User: A lysine stands out among the alanines of a mostly helical patch on the tetrapyrrole methylase domain-containing protein from Euryarchaeota. That protein is the target, and the binder is a 64-residue minibinder.

Target: MIIVGVGAGTGMLTEEGIAKIRAAKLIYGSDRAIELAKPYAAVDAELIEITDYKALRTLPDDAVVLSTGDPLMAGLGYLPGEVIPGISSMQVAFARLKASWTNVAVVNAHGKDHASAISRAVADAAAGHSVFVIADPDFSVAELAKALTAVSADMRIAVCEDLGYSYERVAEGTVVQPPDVRSRLFCVVVGY

Starting binder: NDESEEDERIMRALLRLIRRARRSGGDPEIIATLISAFLSAAARIGGNSDRAAELVRELLRALA

In silico complex, binder last:
């Protein structure tokens, strides 16, 4: 199979990704990934919503599996086959904040023990990194901000919601006055 | 190696923050988060680092 990053939101596929989608007869993805790729799919392509992630390993070599954002940023890049990059939510977040990400530490808090993710974010911030947090809907920005006050009360924190869509929201604050979260699809940037 | 050196830098930074937080009467839950992050960095380095072992001893002295 070929794993294609479709980007964080609308218009964030690469030309390489578009070429793979155009050539494919069989395309698997989440509902959101399919909506991002659909404009480029061949008229006769089969677009199938993934209902069993374990079954993906048995797909033929020319099947395309769509991954939102970039496949190696907590996506489907673990699957066997060629990986085609997409524009990650991290790239979009840092572009919106106009902040360099060459000194970023990435923390995956999606589906993980949030206390462990917060401890890692604190450690990386204490070492002088900006931190990009891959969140799930239950991740507490308030708990993260409270812990980060030990590093610096002036530390900036941003909540980046629905990046790449017309309704995206980037809300900036500090760890003593963190932004609220209004969407289930968000990431967090600290110490930028 | 570069990863072990990074984790040692993290441990030193966290130890400074732990000392400061204890002196200023900081929130015990925040101090616990800092200690947890410190010990996680120590665990990544492993038991064969004299530098990491010394930093752990410094933490224990700071908590006494």
């Amino acid at each position: 199979m070929i794993i294609v990053g479709v980007g964080a939101g609308t218009g964030m596929l690469t030309e390489e990704g578009i070429a793979k989608i155009r050539a494919a007869k069989l395309i698997y993805g989440s509902d959101r990934a399919i909506e991002l790729a659909k404009p480029y799919a061949a008229v006769d392509a089969e677009l199938i919503e993934i209902t069993d992630y374990k079954a993906l390993r048995t797909l033929p070599d020319d099947a395309v599996v769509l991954s939102t954002g970039d496949p190696l940023m907590a996506g489907l890049g673990y699957l066997p086959g060629e990986v085609i990059p997409g524009i990650s939510s991290m790239q979009v977040a840092f572009a919106r904040l106009k902040a360099s990400w060459t000194n970023v530490a990435v923390v995956n808090a999606h589906g993980k023990d949030h206390a462990s993710a917060i401890s890692r974010a604190v450690a990386d911030a204490a070492a002088g990194h900006s931190v990009f947090v891959i969140a799930d809907p239950d991740f507490s920005v308030a708990e993260l901000a409270k812990a980060l006050t030990a590093v610096s009360a002036d530390m900036r924190i941003a909540v980046c919601e629905d990046l790449g869509y017309s309704y995206e929201r980037v809300a900036e604050g500090t760890v003593v006055q963190p932004p609220d979260v209004r969407s289930r699809l968000f990431c967090v940037v600290v110490g930028y | 190696n570069d990863e072990s050196e990074e984790d040692e830098r993290i441990m030193r930074a966290l130890l400074r923050l732990i000392r400061r937080a204890r002196r200023s009467g900081g929130d015990p839950e925040i101090i616990a988060t800092l200690i947890s992050a410190f010990l996680s960095a120590a665990a990544r380095i492993g038991g064969n680092s004299d530098r990491a072992a010394e930093l752990v001893r410094e933490l224990l002295r700071a908590l006494a």

How does the binder sit?

Reply: Its first two helices lie across the patch, with D27 pairing with that lysine, the target's K146. Residues numbered above 100 belong to the target, the rest to the binder. All structures and outcomes here are computed, with binding judged from predicted interfaces rather than measured.

User: In helix 2, L34 rests on target A150 and S36 grazes S119. What does L34A/S36K do to the interaction?

Reply: It is predicted to loosen it, and no reliable pose emerges. Lost leucine packing or a crowding lysine could be responsible. The start remains the working design.

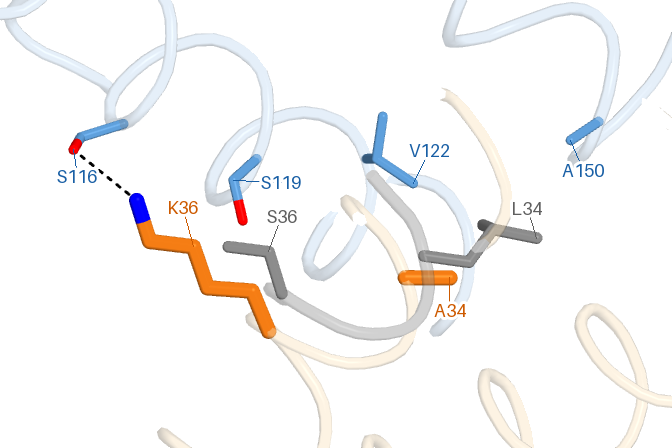
S36K and L34A near target S119 and A150, with old side chains gray, new ones orange and target residues blue. In every panel, a dashed line is a polar contact in that particular model; the description keeps to bonds found in a majority of the models.

User: In helix 1, A13 touches A126 and L14 touches A123 and A126, while helix 2's R44 lies against the like-charged R120. How would a design with A13E/L14T/R44K compare?

Reply: Its predicted affinity is lower, with no dependable placement, so the start stays. Polar groups may suit those target alanines poorly, though no replacement is isolated.

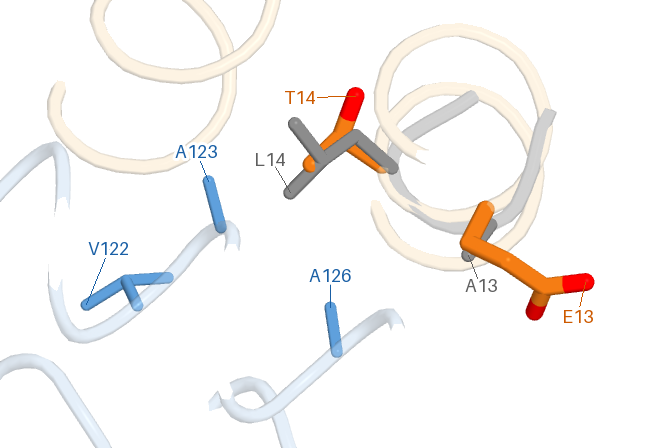
L14T and A13E near target V122, A123 and A126.

User: A21, in helix 1, has no regular contact. What does A21Q do to affinity?

Reply: It raises predicted affinity and becomes the working design. Q21 reaches target A150, which I30 leaves, and T33 settles against S119. The longer side chain probably spans a gap that alanine cannot.

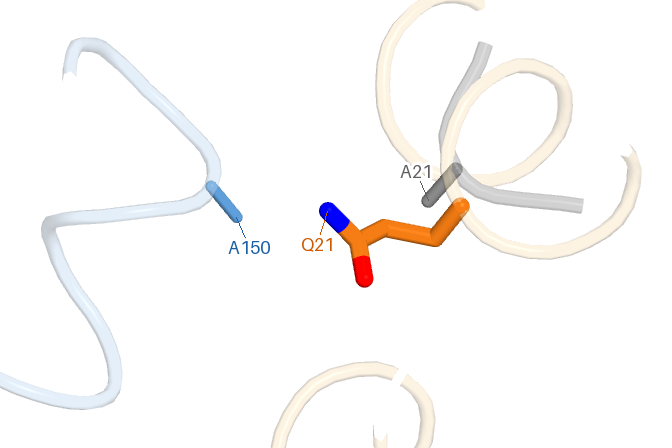
A21Q beside target A150.

User: R44 still sits near the target's positive R120. How does R44Y affect the interaction?

Reply: It loosens in the model, so R44 stays. Y44 lies against R120, D7 pairs with R120, and I30 and T33 reach A150 and A147. However, D27 and I30 leave K146 and T33 leaves S119, which may outweigh the relief from repulsion.

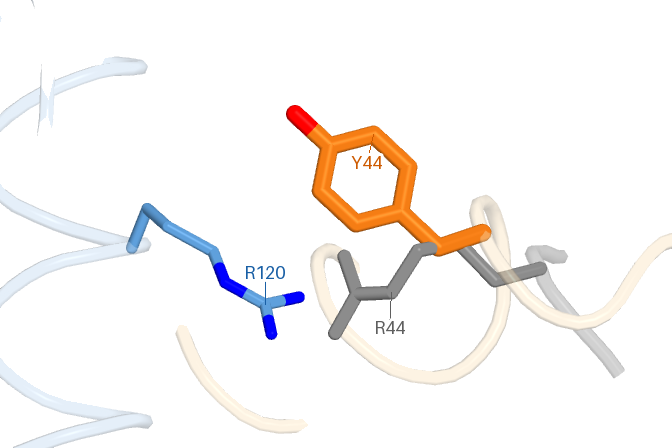
R44Y beside target R120.

User: In helix 1, R9 touches A127 and hydrogen-bonds to its backbone, L14 meets A123, and Q21 meets A150. Imagine R9L/L14F/Q21W.

Reply: Predicted affinity is far lower, without a credible pose, and the design is dropped. Leucine cannot make that side-chain hydrogen bond, and the rings may be too bulky, but the causes cannot be separated.

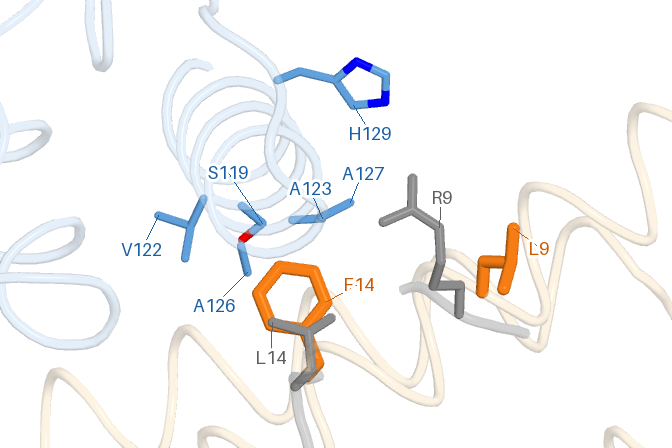
L14F and R9L near target A123, A126, A127 and H129.

User: T33 and A37, in helix 2, both touch S119. What does T33L/A37L do to affinity?

Reply: It raises it greatly in the prediction, giving a new working design with a shifted pose. L33 lies against E143, K146 and A147, and L37 against A115, I118 and S119. E6 trades H129 for a salt bridge with R120, though near the like-charged D124, while A13 leaves A126 and L14 leaves A123. Together the leucines probably fill space along both target helices.

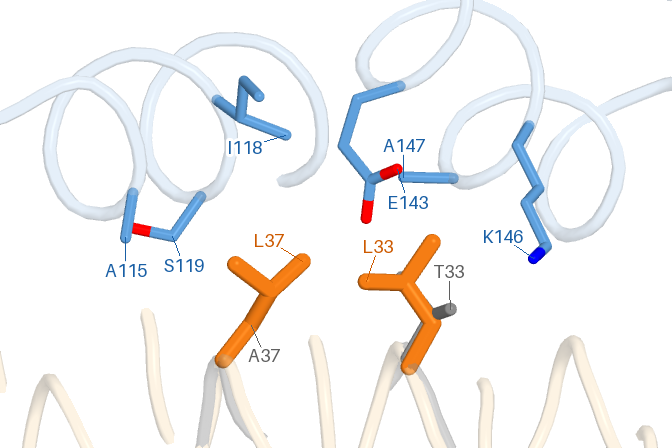
T33L and A37L near target I118, S119, K146 and A147, with the old binder laid onto the new pose.

User: Now Q21 touches A150, helix 2's E29 pairs with K146, and R44 meets S116 and hydrogen-bonds to S119. What happens to the interaction with Q21F/E29Y/R44H?

Reply: It is predicted to weaken, so none is kept. F21 still touches A150, Y29 lies on K146 without a salt bridge, and H44 has no lasting contact. L14 gains V122, but I30 leaves K146 and R20 loses its hydrogen bonds to the backbone of A150 and V151. The combined polar losses may explain the decline.

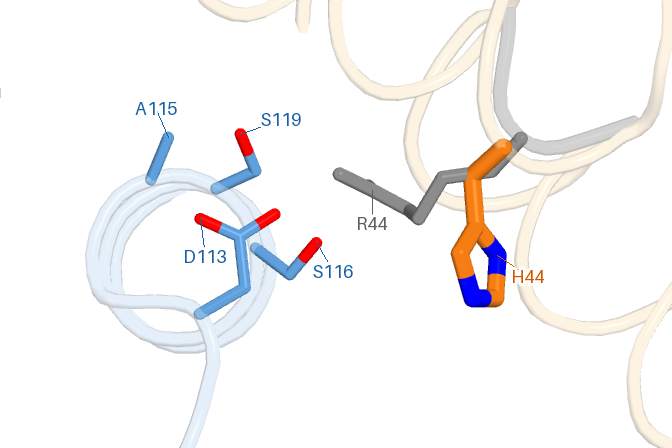
R44H near target S116 and S119.

User: I30, in helix 2, leans on K146. How would a version with only I30E compare?

Reply: Its computed affinity is much lower, and I30 stays. E30 only brushes T149 and forms no salt bridge with K146. A charge is probably costly at this tucked-in position.

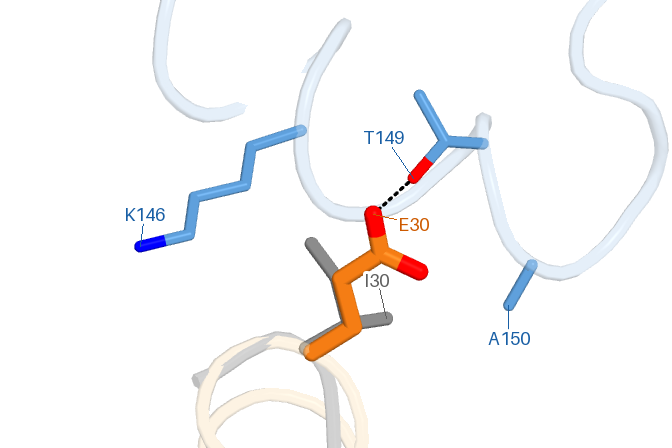
I30E near target K146, T149 and A150.

User: N1 and S4, at the binder's beginning, have no stable contacts, and I30 touches K146. What does N1S/S4T/I30V do to affinity?

Reply: Predicted affinity rises, and this becomes the working design. S1 and T4 stay clear of the target, while V30 lightly touches K146, T149 and A150. A smaller nonpolar residue may fit more easily, but these contacts do not establish which replacement helps.

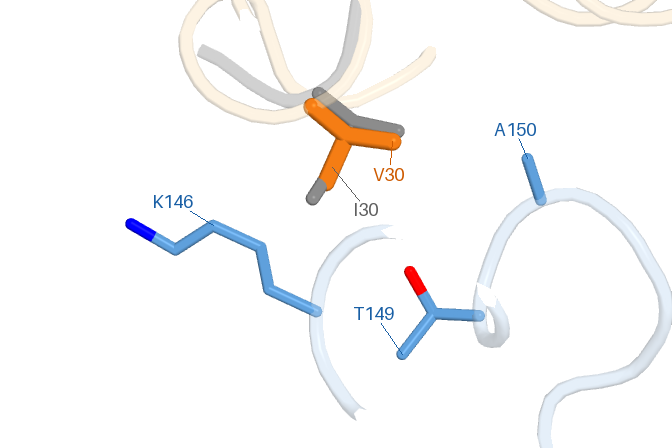
I30V near target K146, T149 and A150.

User: R44 contacts S116 and S119. What does R44K do to the interaction?

Reply: Nothing notable in the prediction, so R44 remains. K44 only skims S116 and L37 loses S119, suggesting that the arginine's hydrogen bond contributes little.

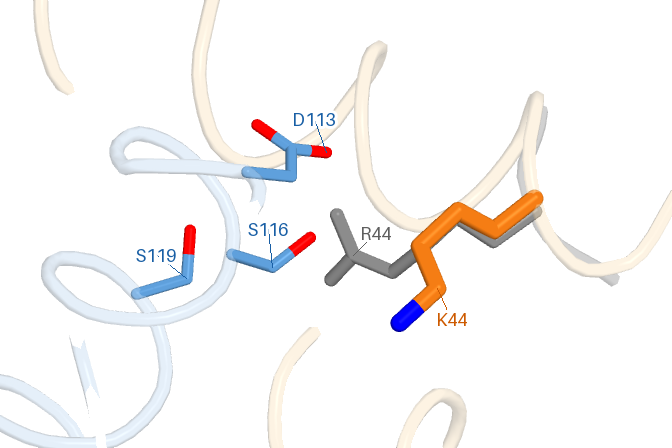
R44K near target D113, S116 and S119.

User: I35 and S36 in helix 2, and L60 in helix 3, make no consistent target contact. Imagine I35T/S36K/L60K.

Reply: Expected affinity is comparable, and the working design stands. K36 pairs with E143 and L34 gains A147, while T35 and K60 stay off the target. An exposed salt bridge may add little because water competes for both charges.

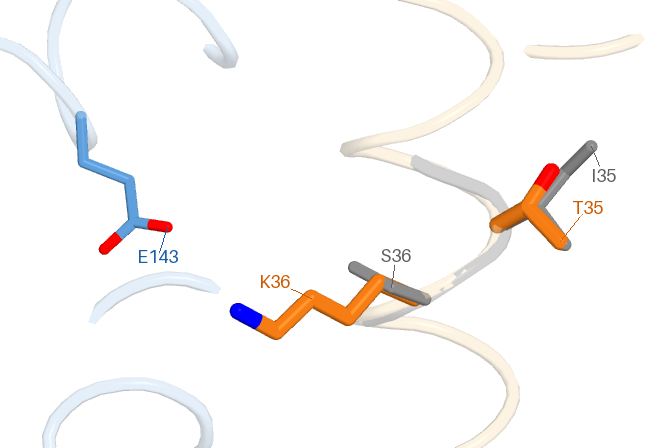
S36K and I35T, with target E143.

User: A41, in helix 2, has no regular target partner. What does A41V do to affinity?

Reply: It leaves predicted affinity about level and is not kept. V41 grazes S119, while L37 loses S119 and R44 loses both serines. Those contacts appear dispensable here.

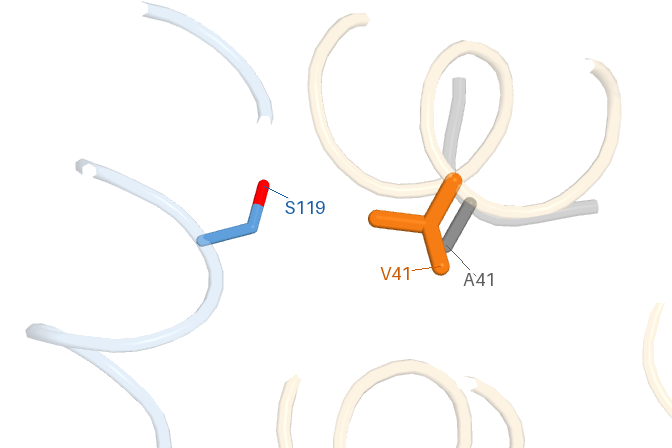
A41V beside target S119.

User: R9 now pairs with D124, and L33 lies against E143, K146 and A147. How does R9E/L33A change the interaction?

Reply: It loosens sharply in the model, so neither is adopted. E9 loses its partner, A33 keeps only K146, and I10 leaves A123. E6 no longer rests on R120 or sits near D124. Reversed charge and lost leucine packing could both contribute.

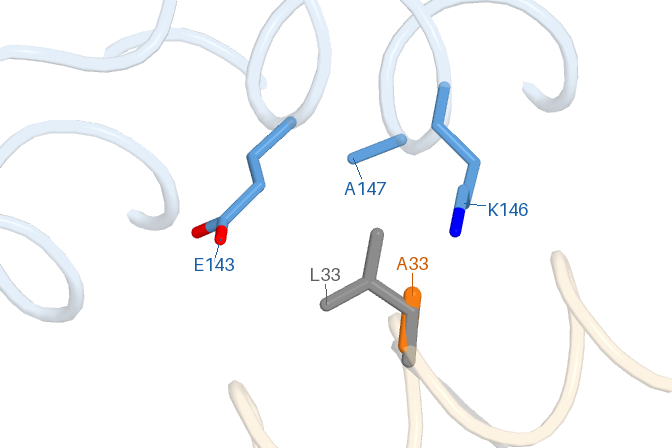
L33A near target E143, K146 and A147.

User: D7, in helix 1, has no persistent target contact. How would a D7N design compare?

Reply: Predicted affinity is roughly unchanged, and D7 stays. N7 also finds no partner, so this charge seems unimportant.

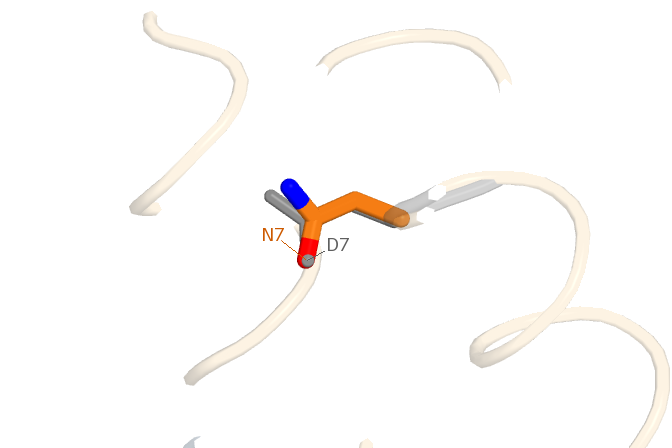
D7N, with no target residue close enough to draw.

User: E6 rests on and pairs with R120, near D124, and A41 has no steady partner. What does E6D/A41V do to affinity?

Reply: It leaves it alone in the prediction, so the working design holds. D6 keeps the salt bridge, dropping both the packing and the closeness to D124, which may offset each other. V41 grazes S119, L37 and R44 again lose their serine contacts, and R44 approaches R120.

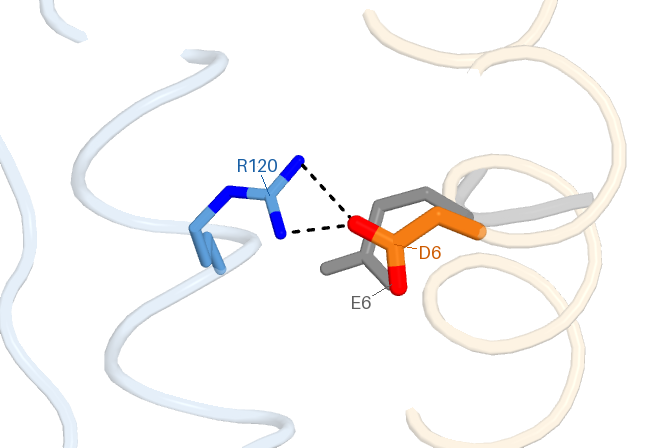
E6D beside target R120.

User: L17, in helix 1, covers A150 and V151, and L37 covers A115, I118 and S119. What does L17A/L37M do to the interaction?

Reply: It is predicted to weaken greatly, leaving no trustworthy pose, and both leucines stay. Alanine may leave a gap and flexible methionine may fit less snugly, but either could be the cause.

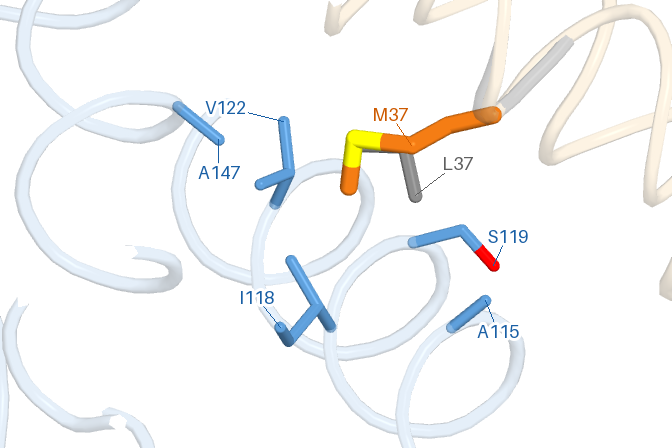
L37M near target A115, I118 and S119, with the variant laid onto the earlier pose.

User: E6 pairs with R120, while R19 in helix 1 and I45 in helix 2 lack steady contacts. Imagine E6D/R19Q/I45V.

Reply: Modelled affinity is similar, so nothing is carried forward. D6 again pairs with R120, and Q19 and V45 remain off the target. Either acid seems adequate at position 6.

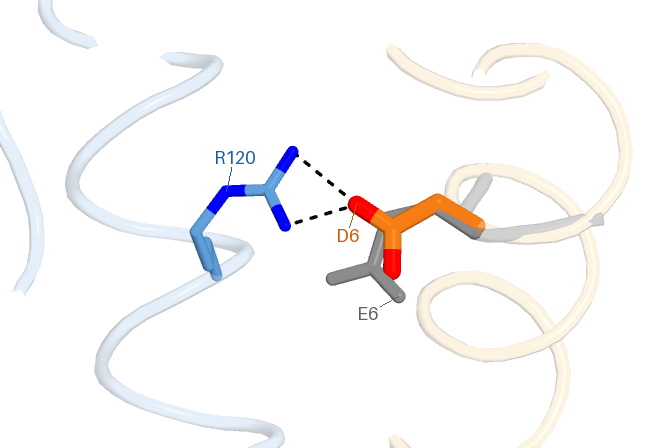
E6D next to target R120.

User: Which design is best overall?

Reply: The one carrying N1S/S4T/A21Q/I30V/T33L/A37L, which is predicted to bind far better than the start and has a confidently modelled interface.

Its sequence: SDETEEDERIMRALLRLIRRQRRSGGDPEVIALLISLFLSAAARIGGNSDRAAELVRELLRALA

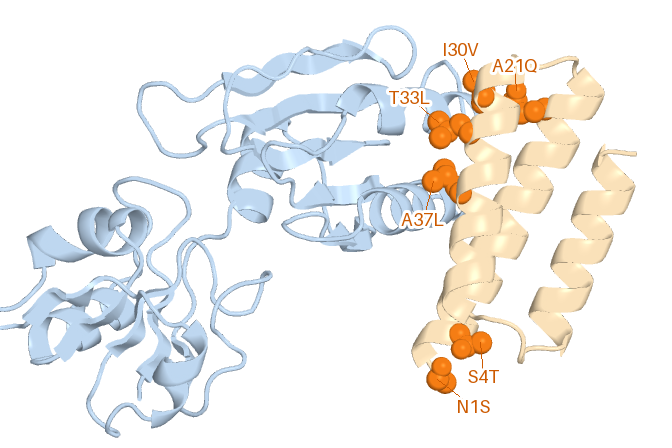
The final complex, with the target pale blue, the binder pale orange and side chains differing from the start as orange spheres.

User: What does this target want from a binder?

Reply: The predictions favor a nonpolar center. The binder's L33 and L37, introduced together, cover the target around A147 and I118. L17 and L34 meet the A150 region, and I10 and A13 meet A123. Glutamine at 21 does better than alanine, and position 30 suits a modest nonpolar residue such as valine.

Around that center, the favored design has an acid at 6 for R120, R9 for D124, E29 for K146, and R20 for the backbone of A150 and V151, though their separate contributions are unresolved. Position 44 accepts arginine or lysine.

The predictions argue against glutamate at 30 and, in the earlier pose, tyrosine at 44. They also discourage shrinking the leucines at 17, 33 and 34, or putting threonine or phenylalanine at 14, although that evidence comes only from combined replacements.